# Shaping a minibinder against a PTS subunit IIB

The target is subunit IIB of a PTS sugar transporter from Anaerococcus, or possibly one domain of it.

Target sequence: MGKIGLARVDSRLAHSQMVKMWGEKYGLKKVIIANDLTASDSIRVEVMDLTVPEEIGSFYLKVADVGDFLKKNEGSYLLLLESTSDLDKILDQGIRIEEVNLGIIHLSKGKKSLTELVALDDEDLRILKKIKDKGIKISVKKLPQDLDEIDKLEIKFREKY

The binder is a helical miniprotein of 76 residues.

Starting sequence: SEEEEDKRTLEIVKQYEKKFEELEGRVGNNPKVIKEKNKNKLLLKAADENADDIEAQKRIKEKLKIRFKQFLEALQ

The site on the target has two main parts. One is a loop bearing Arg12, Ala14 and His15, which runs into a helix at Ser16. The other is a helical stretch presenting Ile43, Arg44, Glu46, Val47, Leu50 and Thr51, followed by a loop from Val52 to Glu54. Every structure and binding outcome described here is computed rather than measured.

Each step edits the best design so far. Initially this is the starting design, which the model cannot place on the target with confidence.

## Around the loop between binder helices 2 and 3

Step 1 combines A51P in the loop with R67K in helix 3, and predicted binding is weaker. Proline restricts the backbone, while lysine preserves a positive charge, but neither design has a reliable pose from which to explain the result. The edits are dropped.

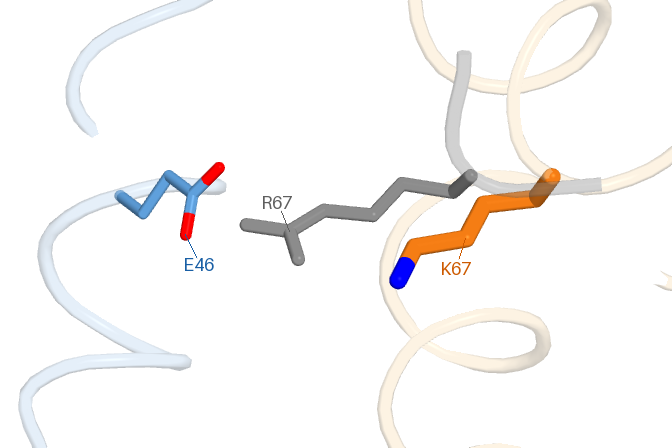
The R67K edit near target Glu46, with the old side chain in gray, the new one in orange and the target in blue. Only one of the repeated predictions is pictured each time, with dashes for its possible hydrogen bonds; some don't hold up in repeat predictions, and the text doesn't count them.

Step 2 pairs E49Q in helix 2 with D53S in the loop, and the variant is less likely to bind, by the model. Each edit removes a negative charge. The placement remains uncertain, so no contact accounts for the decline, and the starting design stays.

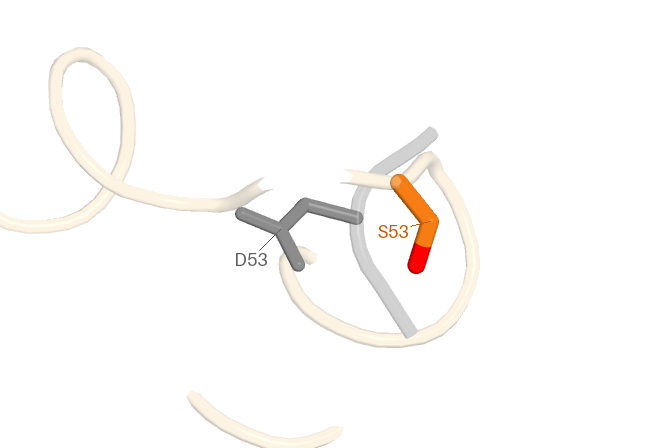
The D53S edit, with the old binder laid onto the new pose and no target residue near enough to draw.

In step 3, N50L accompanies D53S, and predicted binding is again weaker. The loop trades an amide for a hydrophobic side chain and loses a carboxylate. There is still no dependable pose to interpret, and both edits are discarded.

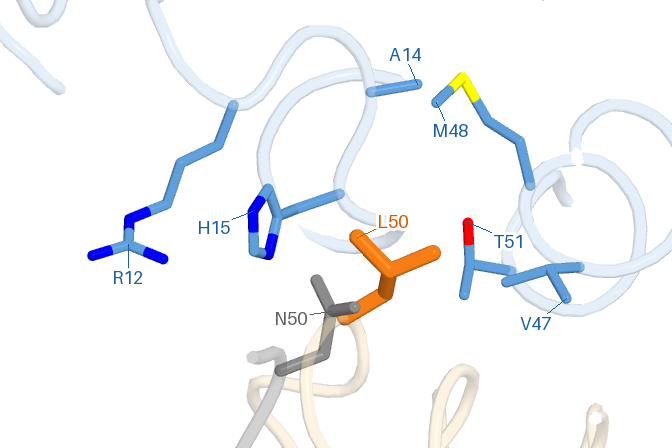
The N50L edit among target Arg12, Ala14, His15, Val47, Met48 and Thr51.

Step 4 introduces N29D and N50H, and predicted binding is much stronger. The binder now takes a defined position, with its His50 resting against target Thr51. Binder Asp29, in another loop, makes no lasting contact. The histidine ring, broad yet polar, plausibly suits this partly polar surface, but neither edit is tested alone. Both are carried forward.

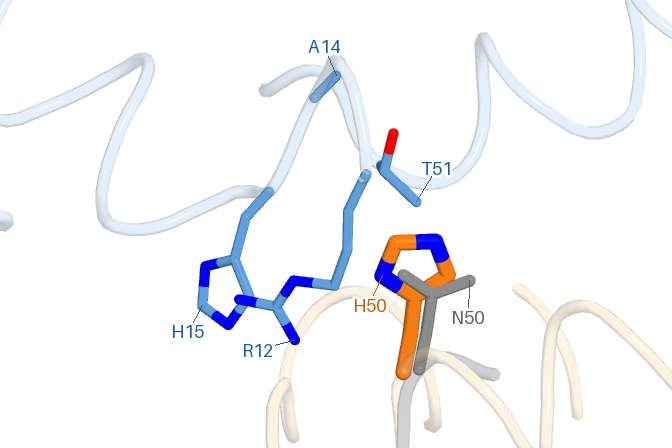
The N50H edit beside target Arg12, Ala14, His15 and Thr51.

With E49D and A51K, step 5 yields a design that is more likely to bind, by the model. Binder residue 49 only grazes target Arg12 before and after, and residue 51 has no persistent partner in either form. Elsewhere, binder His50 gains a hydrogen bond to the backbone of target Ala14, while binder Arg59 loses a salt bridge to target Glu54. The benefit may be indirect, through the seating of the loop. Both edits are kept.

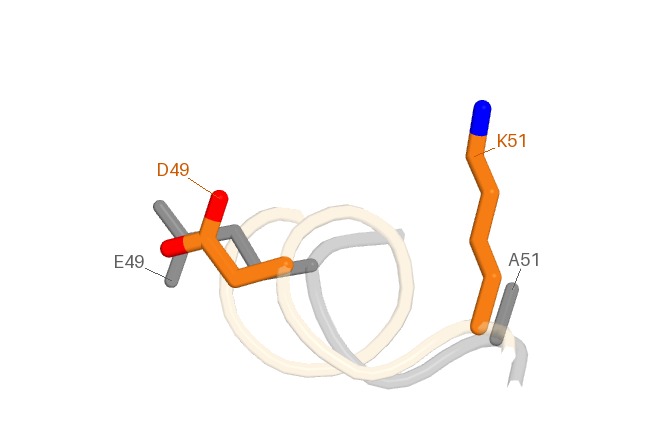
The E49D and A51K edits, with no target residue close enough to show.

Step 6 makes the single edit D53A, and predicted binding is much weaker. Binder Asp53 lies against target His15 and Ser16 and hydrogen-bonds to the backbone and side chain of the serine. With alanine, the model no longer places the binder reliably. A carboxylate suits the start of a helix, where backbone amides are exposed, so the aspartate probably acts as an anchor. It stays.

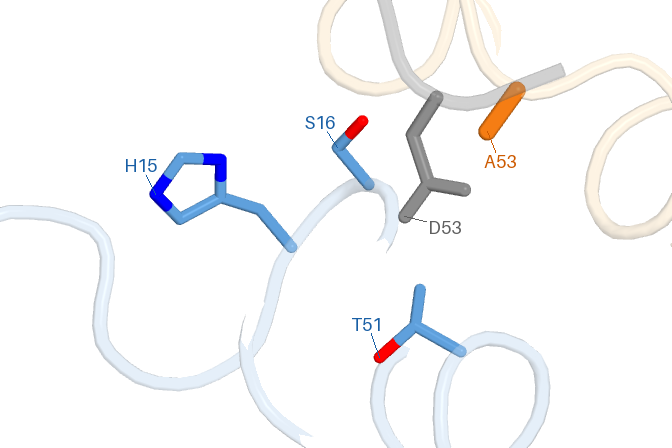
The D53A edit next to target His15, Ser16 and Thr51.

## The junction of the loop and helix 3

Step 7 joins N30D, in the earlier loop, to R59K in helix 3, and the model finds the variant far less likely to bind. Binder Arg59 hydrogen-bonds to target Ser16 and the backbone of Leu50, and also leans on that leucine. Lysine keeps the packing but bonds instead to the backbone of target Val52. Binder Leu43 loses its contact with target Val47, and binder Arg67 its salt bridge to target Glu46. Residue 30 has no stable target contact in either design. Neither edit is kept.

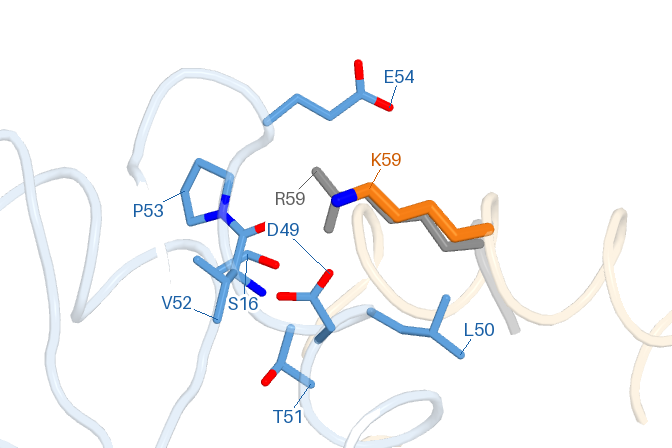
The R59K edit of step 7, with target Ser16 and the stretch from Asp49 to Glu54.

Step 8 applies R59K alone, and predicted binding is essentially unchanged. The lysine makes the same exchange of contacts, the same Leu43 and Arg67 interactions disappear, and binder His50 also loses its bond to target Ala14. Since all this is tolerated, the large drop in step 7 appears to involve N30D, alone or in combination, for reasons the contacts do not reveal. The best design so far retains Arg59.

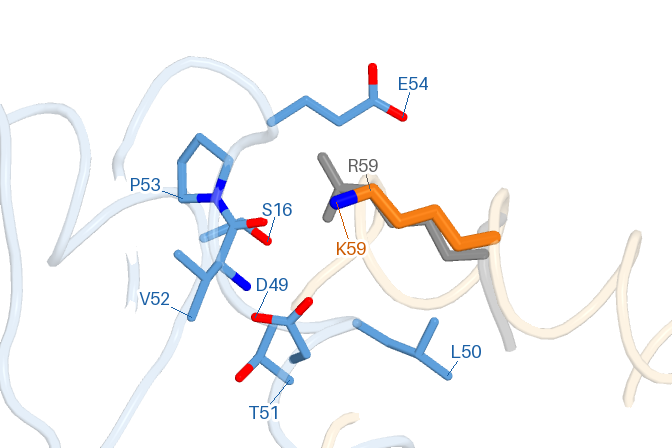
The R59K edit of step 8, with target residues including Ser16, Leu50 and Val52.

D52G and D53I come together in step 9, leaving predicted binding much weaker. Binder Asp52 forms a salt bridge with target Arg12 and a hydrogen bond with target His15, beside the hold of Asp53 on Ser16. Neither glycine nor isoleucine can supply such side-chain bonds, which probably explains why the pose becomes uncertain. The separate effects are unknown, and both aspartates remain.

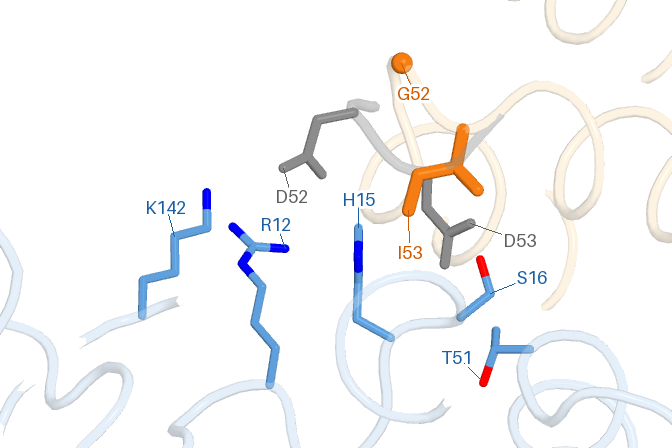
The D52G and D53I edits among target Arg12, His15, Ser16, Thr51 and Lys142.

## Helix 3 opposite target Glu46 and Leu50

Step 10 makes R67Y, and the design becomes far more likely to bind, by the model. The salt bridge from binder Arg67 to target Glu46 gives way to a tyrosine that both hydrogen-bonds to the glutamate and lies against it. Binder Lys63, one turn away, now packs against Glu46 as well as pairing with its charge. A likely reading is that the lysine already satisfies that charge, so a rigid ring with a hydroxyl adds more than another flexible cation. Tyr67 is carried forward.

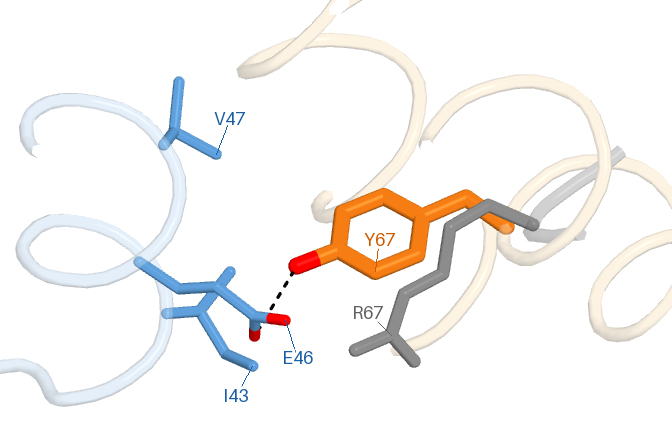
The R67Y edit facing target Ile43, Glu46 and Val47.

In step 11, D52N and K63I give much weaker predicted binding. Asparagine lacks the charge that binder Asp52 offers target Arg12. Isoleucine cannot replace the salt bridge of binder Lys63, whose long chain also lies across target Glu46 and Leu50. The variant has no trustworthy pose, and either loss could be responsible. Both edits are rejected.

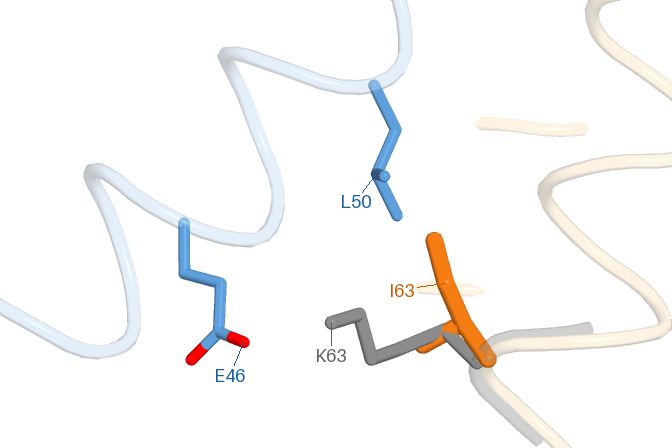
The K63I edit near target Glu46 and Leu50, with the variant laid onto the earlier design's pose.

Step 12 tests K63H by itself, and predicted binding is weaker. Histidine still touches target Leu50 but gives up both the packing and the salt bridge with target Glu46. Being shorter and mostly neutral, it seems a poor substitute where reach and positive charge are useful. Lys63 stays.

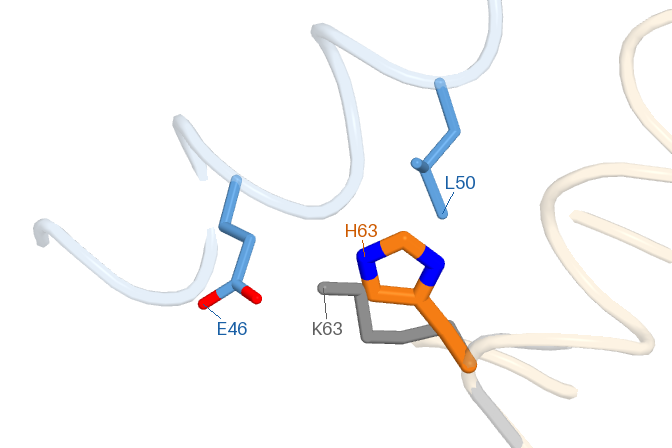
The K63H edit beside target Glu46 and Leu50.

Step 13 combines R59L with K63Y, and by the model the result is far less likely to bind. Leucine cannot make the hydrogen bonds of binder Arg59 to target Ser16 and Leu50, and tyrosine has no charge to pair with target Glu46. The binder loses its defined placement, suggesting that bulk cannot stand in for these polar groups. Neither edit is retained.

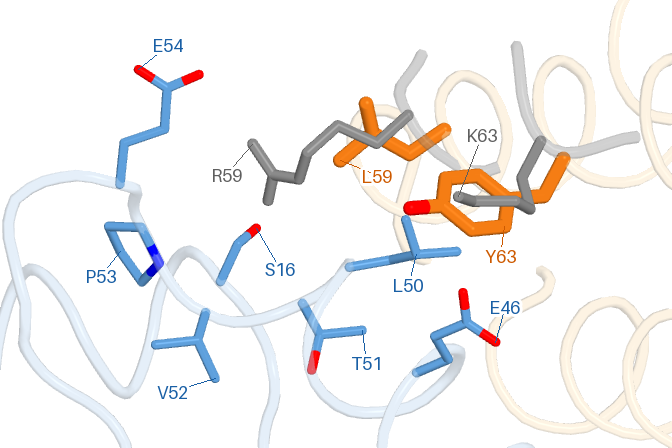
The R59L and K63Y edits with target Ser16, Glu46 and the stretch from Leu50 to Glu54.

## The polar contacts at target His15 and Ser16

After H50Q and R59A in step 14, predicted binding is much weaker. Like the histidine, binder Gln50 sits against target His15 and Thr51, but it exchanges the bond to target Ala14 for bonds to His15 and the Ser16 backbone. Binder Ala59 keeps only the packing on target Leu50. The backbone of binder Asp49 gains a bond to His15, yet Asp52 lets go of Arg12 and His15, and Asp53 no longer rests on His15. The new bonds apparently fail to offset the disrupted network, and both edits are dropped.

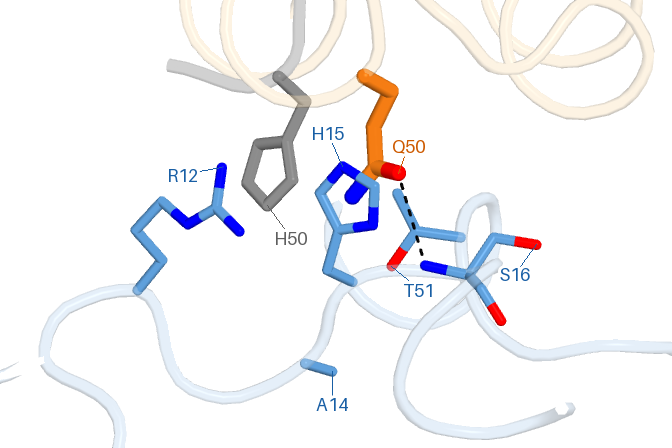
The H50Q edit among target Arg12, Ala14, His15, Ser16 and Thr51.

Step 15 isolates D53S, and the model rates the variant far less likely to bind. Serine keeps a hydrogen bond to target Ser16 but loses the backbone bond and the packing on His15 and Ser16. Binder His50, Asp52 and Ala56 also lose contacts with target Ala14, Arg12 and Thr51, respectively, although Arg59 gains a bond to the target's Val52 backbone. Asp53 thus seems to position the whole loop, and it is retained.

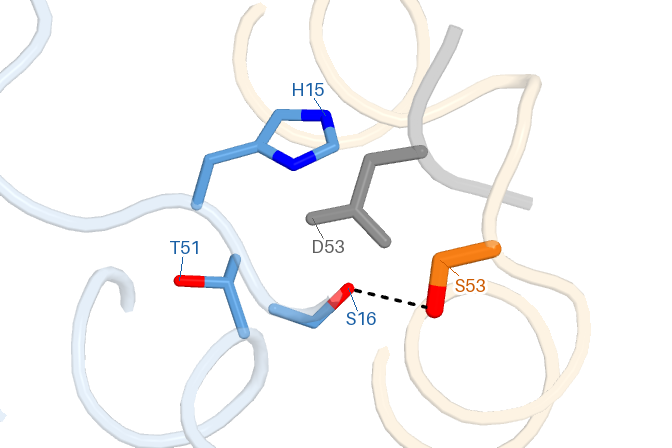
The D53S edit next to target His15, Ser16 and Thr51.

## Helix 2 opposite target Ile43, Arg44 and Val47

Step 16 pairs L42Y in helix 2 with K69E in helix 3, and predicted binding is weaker. Binder Leu42 lies against target Arg44, and tyrosine extends that contact to target Ile43. Residue 69 reverses its charge but has no steady partner on the target either way. The contacts do not explain the decline, and the pair is set aside.

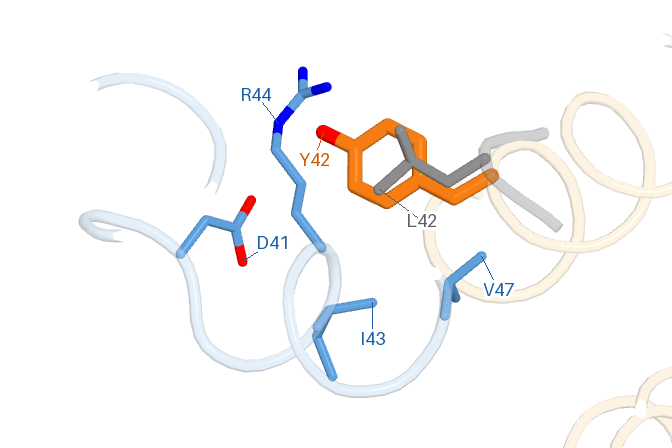
The L42Y edit near target Asp41, Ile43, Arg44 and Val47.

With L43A in step 17, the design is about as likely to bind as before, by the model. Binder Leu43 packs against target Val47, which alanine scarcely reaches. This contact appears to contribute little, in agreement with step 8. The edit is not adopted.

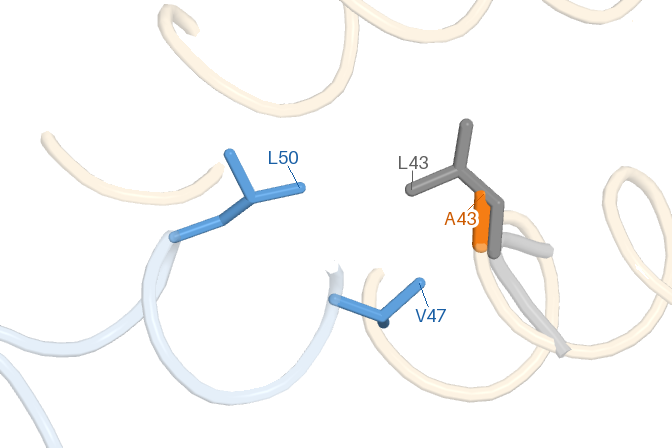
The L43A edit facing target Val47 and Leu50.

Step 18 combines L42V and R59M, and predicted binding is much weaker. Valine shortens the side chain that meets target Arg44 and is less favorable in a helix. Methionine is long but cannot donate arginine's hydrogen bonds to target Ser16 and Leu50. Either change might explain why the model can no longer settle on a pose, and neither is kept.

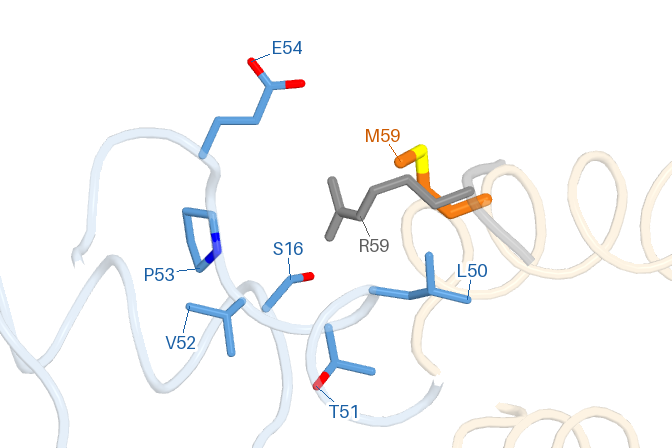
The R59M edit with target Ser16 and the stretch from Leu50 to Glu54.

## The interface as a whole

The best design overall comes from step 10 and carries N29D, E49D, N50H, A51K and R67Y. Its interface is modelled with confidence, and its predicted binding is much stronger than that of the start.

Final sequence: SEEEEDKRTLEIVKQYEKKFEELEGRVGDNPKVIKEKNKNKLLLKAADDHKDDIEAQKRIKEKLKIYFKQFLEALQ

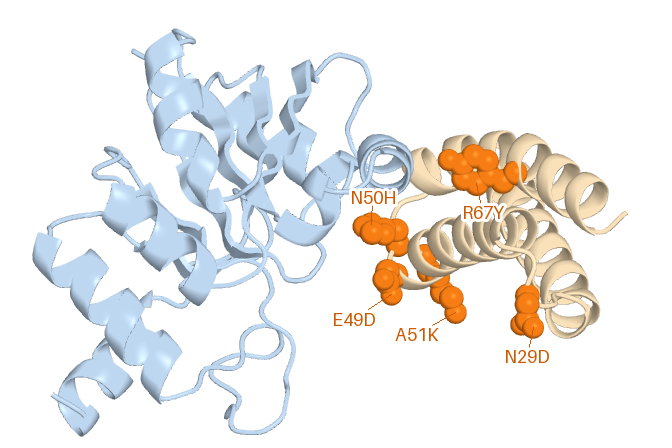
The final complex, with the target in pale blue, the binder in pale orange and the side chains that differ from the start as orange spheres.

The predictions favor a polar binder loop against the target segment from Arg12 to Ser16. The clearest requirement is aspartate at binder position 53, bonded to Ser16, where alanine and serine each cost a great deal. Binder Asp52, opposite Arg12, and His50, against His15 and Thr51, are also favored, though on evidence from paired edits.

Along binder helix 3, the model prefers a long, positive hydrogen-bond donor at 59, either arginine or lysine, with lysine at 63 and tyrosine at 67 sharing target Glu46. Binder Ala56 and Ile60 add packing on target Thr51 and Leu50, but are untested. Helix 2 lays Lys39, Leu42 and Leu43 against target Ile43, Arg44 and Val47, and position 43 tolerates a smaller side chain.

The predictions argue against removing the loop carboxylates at 52 and 53, or putting uncharged side chains at 59 and 63, although the evidence at 59 comes only from paired edits. They favor side chains that pack against this target while also meeting its charges and exposed backbone.